Rounds of substitution in a nanobody against a rhodanese domain

The target is a rhodanese domain-containing protein from Eggerthellales, and the binder is a nanobody. Residues are numbered straight along each chain as shown, not by an antibody scheme.

Target sequence: MAAQIVDAQFVRSHIGKLPIIDVRPAELYDEGHIPTAINVCVADFDRYGAEEADEFSKECRRHAFTEECPIIVYCQVGRHAKQACDLLEAEGYQHLYLYLGSFDDWASDPENPIEK
Starting nanobody sequence: DVQLVESGGGLVNPGGSLRLSCAASGRTENIWLMGWFRQAPGKEREFVVAINIFGGTNDAVSLEGRFTISRDNAKNTVYLQINSLRPEDTAVYYCASLTLYGAGEVEDESSYNYWGQGTLVTVSS

Predicted starting complex, target first:
Amino acid sequence: MAAQIVDAQFVRSHIGKLPIIDVRPAELYDEGHIPTAINVCVADFDRYGAEEADEFSKECRRHAFTEECPIIVYCQVGRHAKQACDLLEAEGYQHLYLYLGSFDDWASDPENPIEK
Amino acid sequence: DVQLVESGGGLVNPGGSLRLSCAASGRTENIWLMGWFRQAPGKEREFVVAINIFGGTNDAVSLEGRFTISRDNAKNTVYLQINSLRPEDTAVYYCASLTLYGAGEVEDESSYNYWGQGTLVTVSS
């Protein structure tokens, strides 16, 4: 089954409790990201294949995000986060949470913390 | 606020096995990751293996699976099982933990917040 879609309230309540992956380009991540999020970017989301999934999964494991982990995934607007979840699912990740509203939604609420 | 105490080091014969322990105390509820590093004489400290709170493990590829990490369900203790010991495994073995979520790379020693004092393993030649 595909990733479970979650909202900003779910993400807020799990900061520091679940891994959070930001799949945006590094410069956007550096300008501001959800607290505790780790930047893991796929070079070409428009190309799907085993090589891309394998490389993305290896980068996640470099940060100790293993297949057993529940993981929250977001990007700028949601599209690439969905693609990232599809890649991770193909690599055996079982507990994916897609924050579909992503950083645009997060940043729209001034009460949401942003880390640099 | 986390204290790590290693034990189980000693002198062993080549081909033997040894089990190291690392007991964590203090504010252990926030531990995300626990791992083992080692430092041989004259060498830089290197990553061995780590386990996250969900049970997933990461091994150093160069060690060929001879090192197995496990966690006691009574918790706060991890073990390092070292098999087929070789003289080049002689080193001080350090337990380390990361209590702040998400910040670092598993093999990068600078990512770990707390360190034990180390336990010496000597493999006779």

Every structure and every binding outcome described here is a computer prediction, not a laboratory measurement.

Round one makes two substitutions in the starting nanobody, L33F in CDR1 and Y101I in CDR3. Leu33 rests against the target's Ala64, while Tyr101 lies against Gly16, Leu18 and Pro19 of the target. The binder with L33F and Y101I is predicted to underperform the parent sequence by a wide margin, so neither change is kept. The model finds no reliable placement for the new side chains, so their contacts can't be read. One possible reason is that isoleucine lacks the broad aromatic ring that tyrosine lays on this surface.

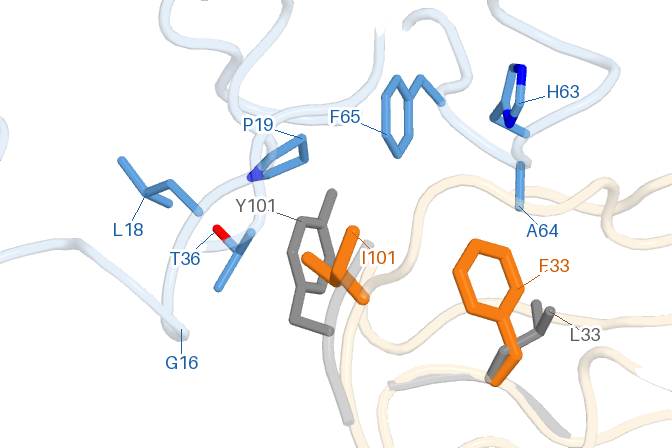
L33F and Y101I laid onto the earlier design's pose, with old side chains in gray, new ones in orange and target residues Gly16, Leu18, Pro19, Thr36, His63, Ala64 and Phe65 in blue. The close-ups each come from a single predicted structure, whose polar contacts are dashed; the text goes by what most predictions agree on, which may be fewer bonds.

Round two tries I53R in CDR2 together with G102T in CDR3. Ile53 has no lasting contact with the target, and Gly102 only grazes the target's Ile38. The pair yields a binder that, compared to the parent sequence, is predicted to grip the target more firmly, and both substitutions are carried forward. Arg53 lightly meets Gly16 and Lys17 of the target, and Thr102 brushes Thr36 and Ile38. Such light contacts don't explain the gain, and the round can't say which change matters more.

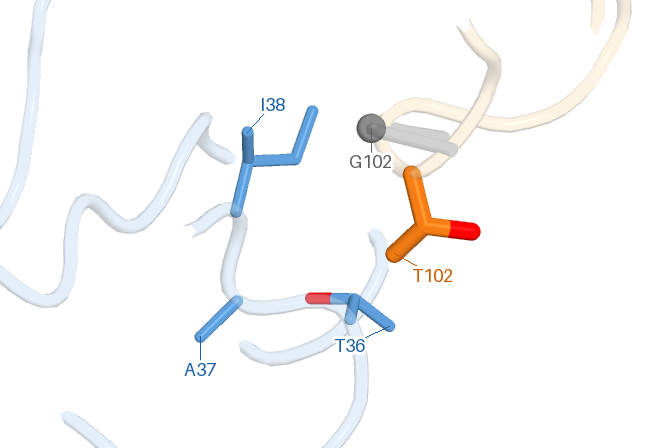
G102T beside target residues Thr36, Ala37 and Ile38.

Round three changes two more CDR3 positions, A103K and E105I. Ala103 just reaches the target's Ile38 and His63, and Glu105 lies against its Arg62. For binding to the target, the pair is predicted to be beneficial, and both join the parent sequence. Lys103 now hydrogen-bonds to the target's Tyr29 and lies against it, while Ile105 rests on His63. Lysine's longer, polar side chain probably helps by reaching a partner that alanine cannot, though the share owed to Ile105 stays unknown.

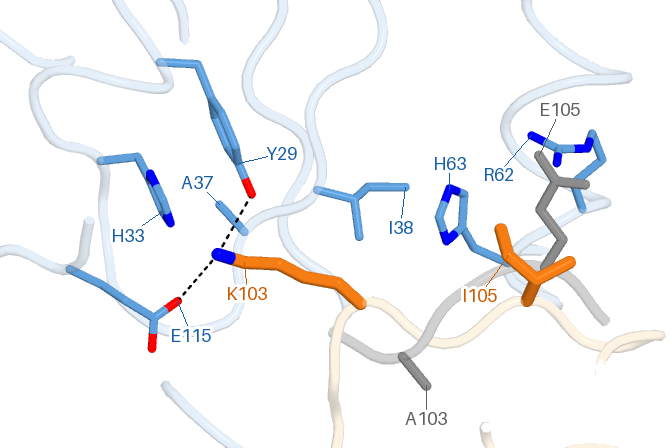
A103K and E105I with target residues Tyr29, His33, Ala37, Ile38, Arg62, His63 and Glu115.

Round four is a single substitution, N30D in CDR1. Asn30 has no steady contact with the target. N30D, compared with the parent sequence, is predicted to enhance affinity for the target, and it is carried forward. Asp30 doesn't touch the target either. The differences appear elsewhere: the side chain of the binder's Trp32 hydrogen-bonds to the backbone of the target's His63, and Leu100 settles against Leu18 and Pro19. How a change at position 30 would bring this about is not clear from the contacts.

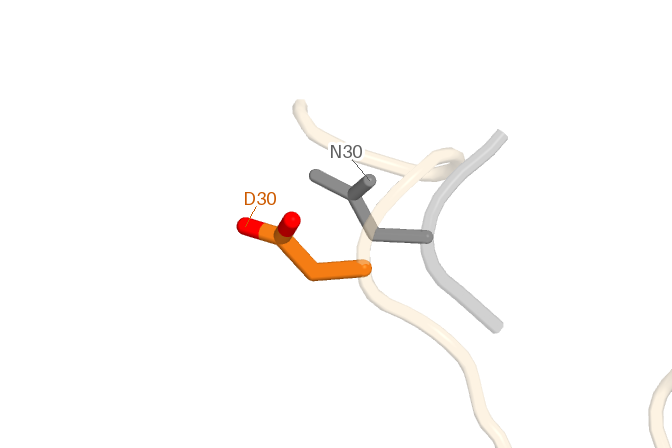
N30D in CDR1, where no target residue lies close enough to be drawn.

Round five pairs L33M in CDR1 with G55Y in CDR2. Leu33 still sits on the target's Ala64, and Gly55 has no steady contact. The binder with both changes is predicted to fall far short of the parent sequence, and they are dropped. Met33 keeps the contact with Ala64, and Tyr55 finds no steady one. Meanwhile Trp32 loses its hydrogen bond to His63, Leu100 leaves Lys17 and Tyr101 leaves Gly16. The local contacts don't show which substitution does the harm.

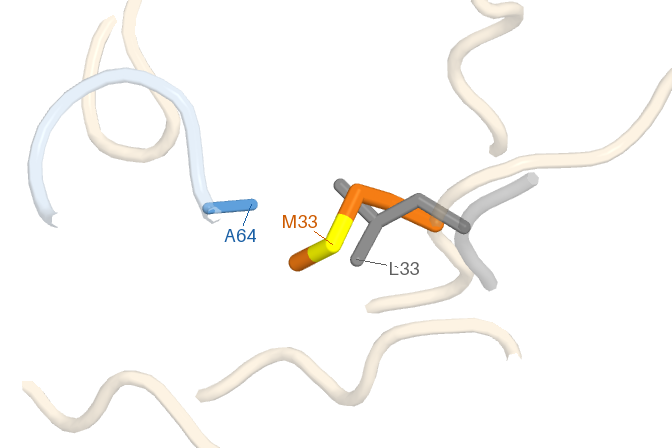
L33M beside the target's Ala64.

Round six combines L33N in CDR1 with G56L in CDR2. Leu33 touches the target's Ala64, and Gly56 skims Thr66 and Glu68. The pair yields a binder predicted to grip the target much less firmly than the parent sequence, which stays unchanged. Neither new side chain gets a dependable placement. Asparagine is more polar than leucine, which may suit the contact with Ala64 poorly, but Leu56 could equally be at fault.

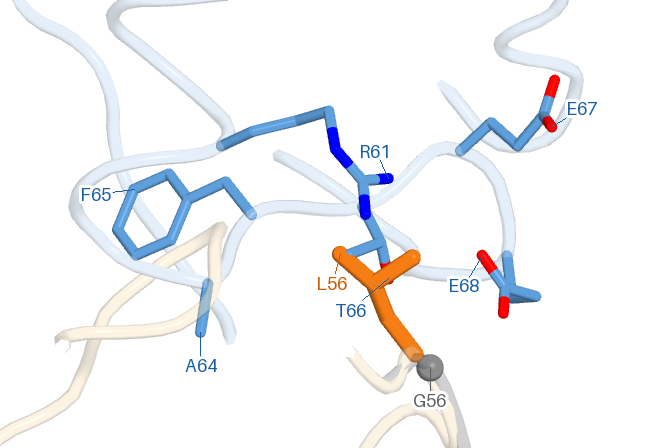
G56L laid onto the earlier design's pose, with target residues Arg61, Ala64, Phe65, Thr66, Glu67 and Glu68.

Round seven makes Y101R and G104A, both in CDR3. In the parent sequence Tyr101 now lies against Ile15, Gly16 and Thr36 of the target, and the backbone of Gly104 hydrogen-bonds to His63. For binding to the target, the pair is predicted to be detrimental, and it is set aside. Arg101 only skims Thr36 and Ile38, while Ala104 keeps its backbone hydrogen bond. Trp32 loses its bond to His63, and Lys103 loses those to Tyr29 and His33. A charged arginine probably replaces tyrosine's aromatic contacts poorly.

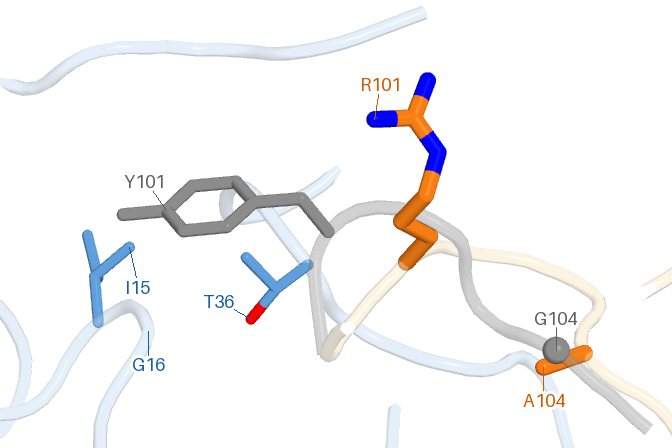
Y101R and G104A with target residues Ile15, Gly16 and Thr36.

Round eight joins F54V in CDR2 to G104N in CDR3. Phe54 lies against Leu18, Cys69 and Pro70 of the target, and Gly104 bonds to His63 through its backbone. The two changes, compared with the parent sequence, are predicted to reduce affinity for the target severely, and are not kept. Val54 touches Glu68 and Cys69 but not Leu18 or Pro70, and Asn104 bonds to His63 through its side chain. Trp32 loses both its bond to His63 and its contact with Ala64. Valine is smaller than phenylalanine and likely covers less of the surface.

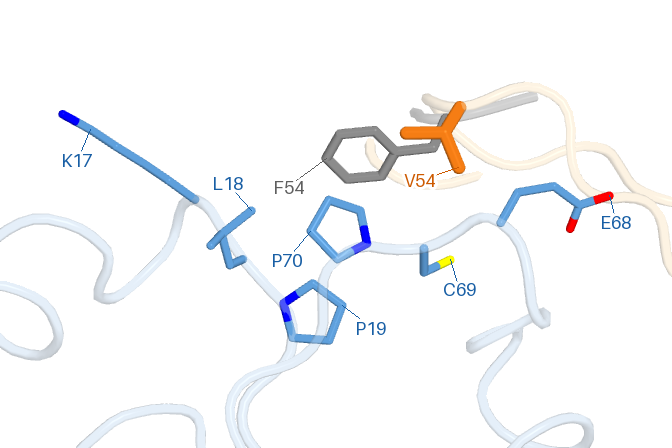
F54V with target residues Lys17, Leu18, Pro19, Glu68, Cys69 and Pro70.

Round nine tests G56H alone, in CDR2. Gly56 skims the target's Thr66 and Glu68. The binder with G56H is predicted to underperform the parent sequence, so glycine stays. His56 makes fuller contact with Thr66 and Glu68, including a hydrogen bond to Glu68. Yet Leu33 leaves Ala64, and Thr57 and Asn58 both lose their hydrogen bonds to Arg61. The larger side chain seems to gain contacts locally at the expense of its neighbors.

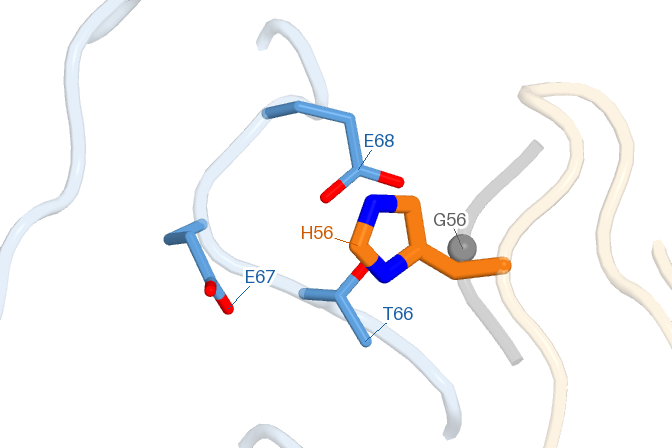
G56H with target residues Thr66, Glu67 and Glu68.

Round ten puts a different residue at the same place, G56D, again alone. The glycine it replaces has only that light touch on Thr66 and Glu68. G56D yields a binder predicted to grip the target far less firmly than the parent sequence, and it is rejected. Asp56 has no steady contact, and the hydrogen bonds from Thr57 and Asn58 to Arg61 are lost again. Its negative charge may be unwelcome near Glu68.

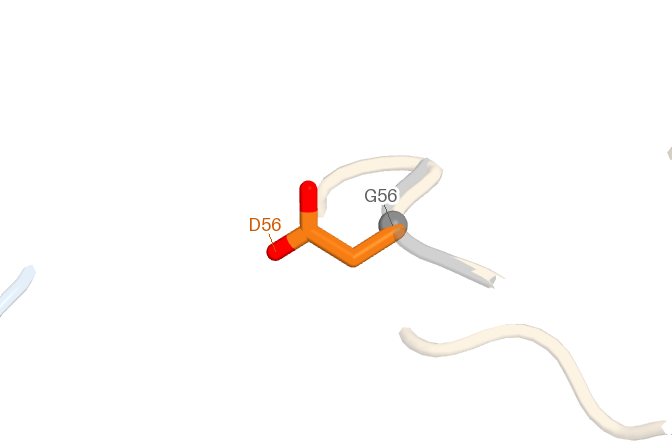
G56D, with the old binder laid onto the new pose and no target residue close enough to be drawn.

Round eleven makes G104A and V106T in CDR3. Gly104 holds its backbone hydrogen bond to the target's His63. Val106 shares a backbone-to-backbone bond with Arg62 and lies against Arg62 and Ala64. For binding to the target, the pair is predicted to be strongly detrimental, and the parent sequence stands. The new residues have no trustworthy placement. Threonine is more polar than valine, which may weaken the apolar contact with Ala64, but the two effects can't be separated.

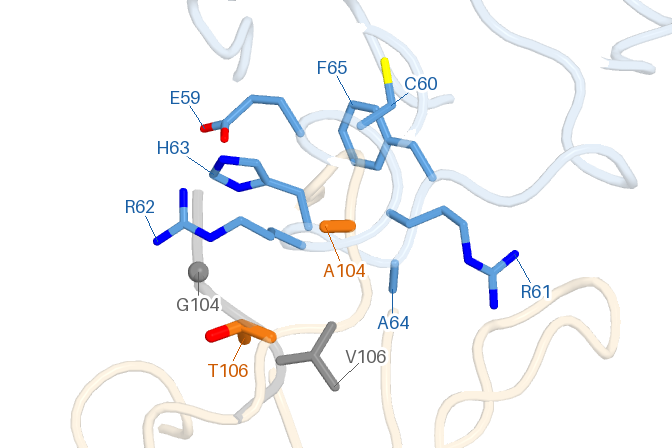
G104A and V106T laid onto the earlier design's pose, with target residues Glu59, Cys60, Arg61, Arg62, His63, Ala64 and Phe65.

Round twelve pairs L33N in CDR1 with R53L in CDR2. Leu33 touches the target's Ala64. The side chain of Arg53 hydrogen-bonds to the backbone of Lys17 and lies against that residue. The two changes, compared with the parent sequence, are predicted to reduce affinity for the target greatly, and neither is kept. No reliable pose emerges for either. Leucine's side chain cannot form the hydrogen bond that arginine's does, a likely part of the loss.

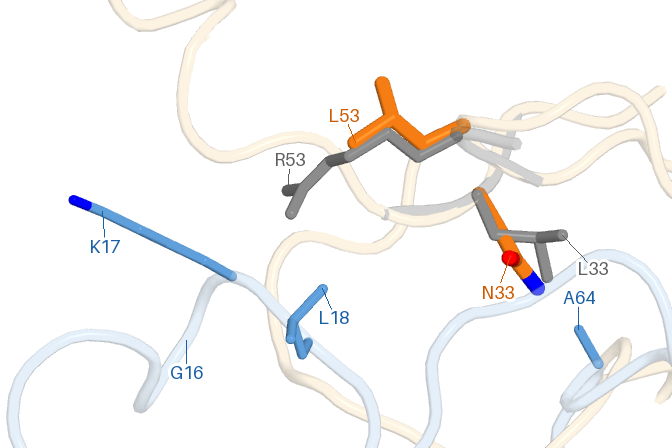
L33N and R53L laid onto the earlier design's pose, with target residues Gly16, Lys17, Leu18 and Ala64.

Round thirteen brings together G56V in CDR2 and G104A in CDR3. Gly56 has its slight contact with Thr66 and Glu68, and Gly104 its backbone bond to His63. The binder with both is predicted to do far worse than the parent sequence, and both glycines remain. The placements are too uncertain to interpret. Added bulk at position 56 may be part of the problem, as histidine's result there suggests.

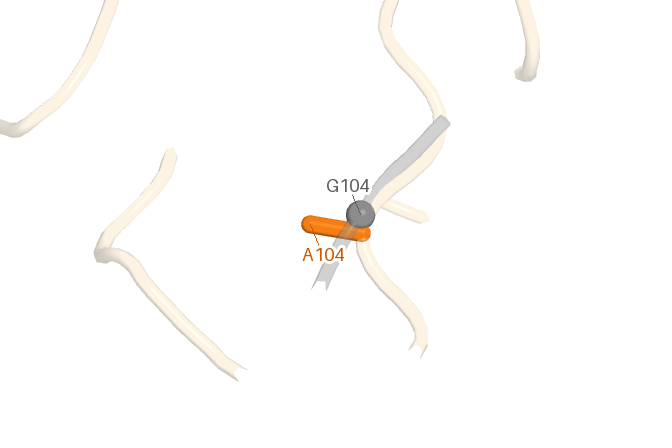
G104A in CDR3, where no target residue lies close enough to be drawn.

Round fourteen tries N52D in CDR2 and L100V in CDR3. The side chain of Asn52 hydrogen-bonds to the backbone of Ala64 and to Thr66. Leu100 lies against Gly16, Lys17, Leu18, Pro19 and Phe65. The pair yields a binder predicted to hold the target much less firmly than the parent sequence, and it is discarded. Asp52 only grazes Ala64 and Thr66, and Val100 has no steady contact. Tyr101 gains a bond to the backbone of His63, but Trp32 loses its own. Valine's shorter side chain probably reaches less of the target.

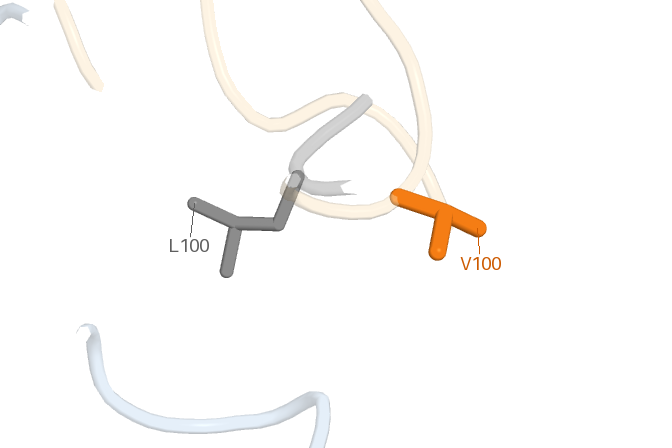
L100V, with the old binder laid onto the new pose and no target residue close enough to be drawn.

Round fifteen makes F54D in CDR2 and L100H in CDR3. Phe54 covers Leu18, Cys69 and Pro70 of the target, and Leu100 spans the stretch from Gly16 to Pro19 plus Phe65. For binding to the target, the two together are predicted to be highly detrimental, and neither is kept. Asp54 meets Glu68 and Cys69, His100 merely grazes Gly16, and Trp32 again loses its bond to His63. A negative charge beside Glu68 is a plausible cost.

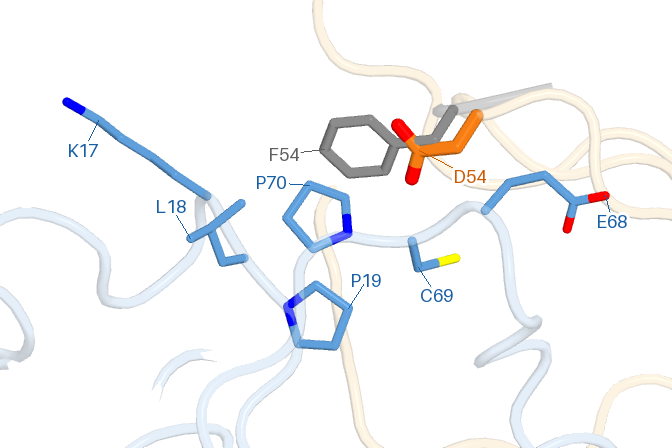
F54D with target residues Lys17, Leu18, Pro19, Glu68, Cys69 and Pro70.

The best design is therefore the one reached in round four, carrying N30D, I53R, G102T, A103K and E105I. It is predicted to bind far better than the starting nanobody.

Final nanobody sequence: DVQLVESGGGLVNPGGSLRLSCAASGRTEDIWLMGWFRQAPGKEREFVVAINRFGGTNDAVSLEGRFTISRDNAKNTVYLQINSLRPEDTAVYYCASLTLYTKGIVEDESSYNYWGQGTLVTVSS

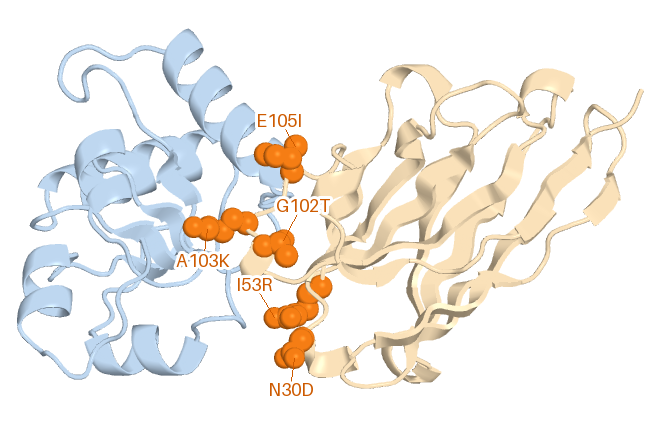
The whole final complex, with the target in pale blue, the binder in pale orange and the side chains that differ from the start as orange spheres.

What does this target want from a binder? The predictions favor an apolar and aromatic core: Trp32 and Leu33 in CDR1, Phe54 in CDR2, and Leu100 and Tyr101 in CDR3, set against target residues such as Leu18, Pro19, Ala64 and Phe65. Every replacement tried at 33, 54, 100 and 101 scores worse, but always alongside another change, so the cost of each is uncertain.

Around that core, they favor polar side chains that reach specific partners: Asn52 to Ala64 and Thr66, Arg53 to Lys17, and Lys103 to Tyr29 and His33, with a salt bridge to Glu115. Ile105 and Thr102 arrive with helpful partners, so their own worth is unproven. Asp30 helps when tested alone, for reasons the contacts leave open.

Position 56 gives the clearest warning. Histidine and aspartate each do worse there on their own, so the predictions favor keeping glycine. Keeping Gly104 and Val106 also looks prudent, though neither was tested alone. Finally, a new contact is not always a gain: His56 adds a hydrogen bond, yet the design is predicted to bind less well.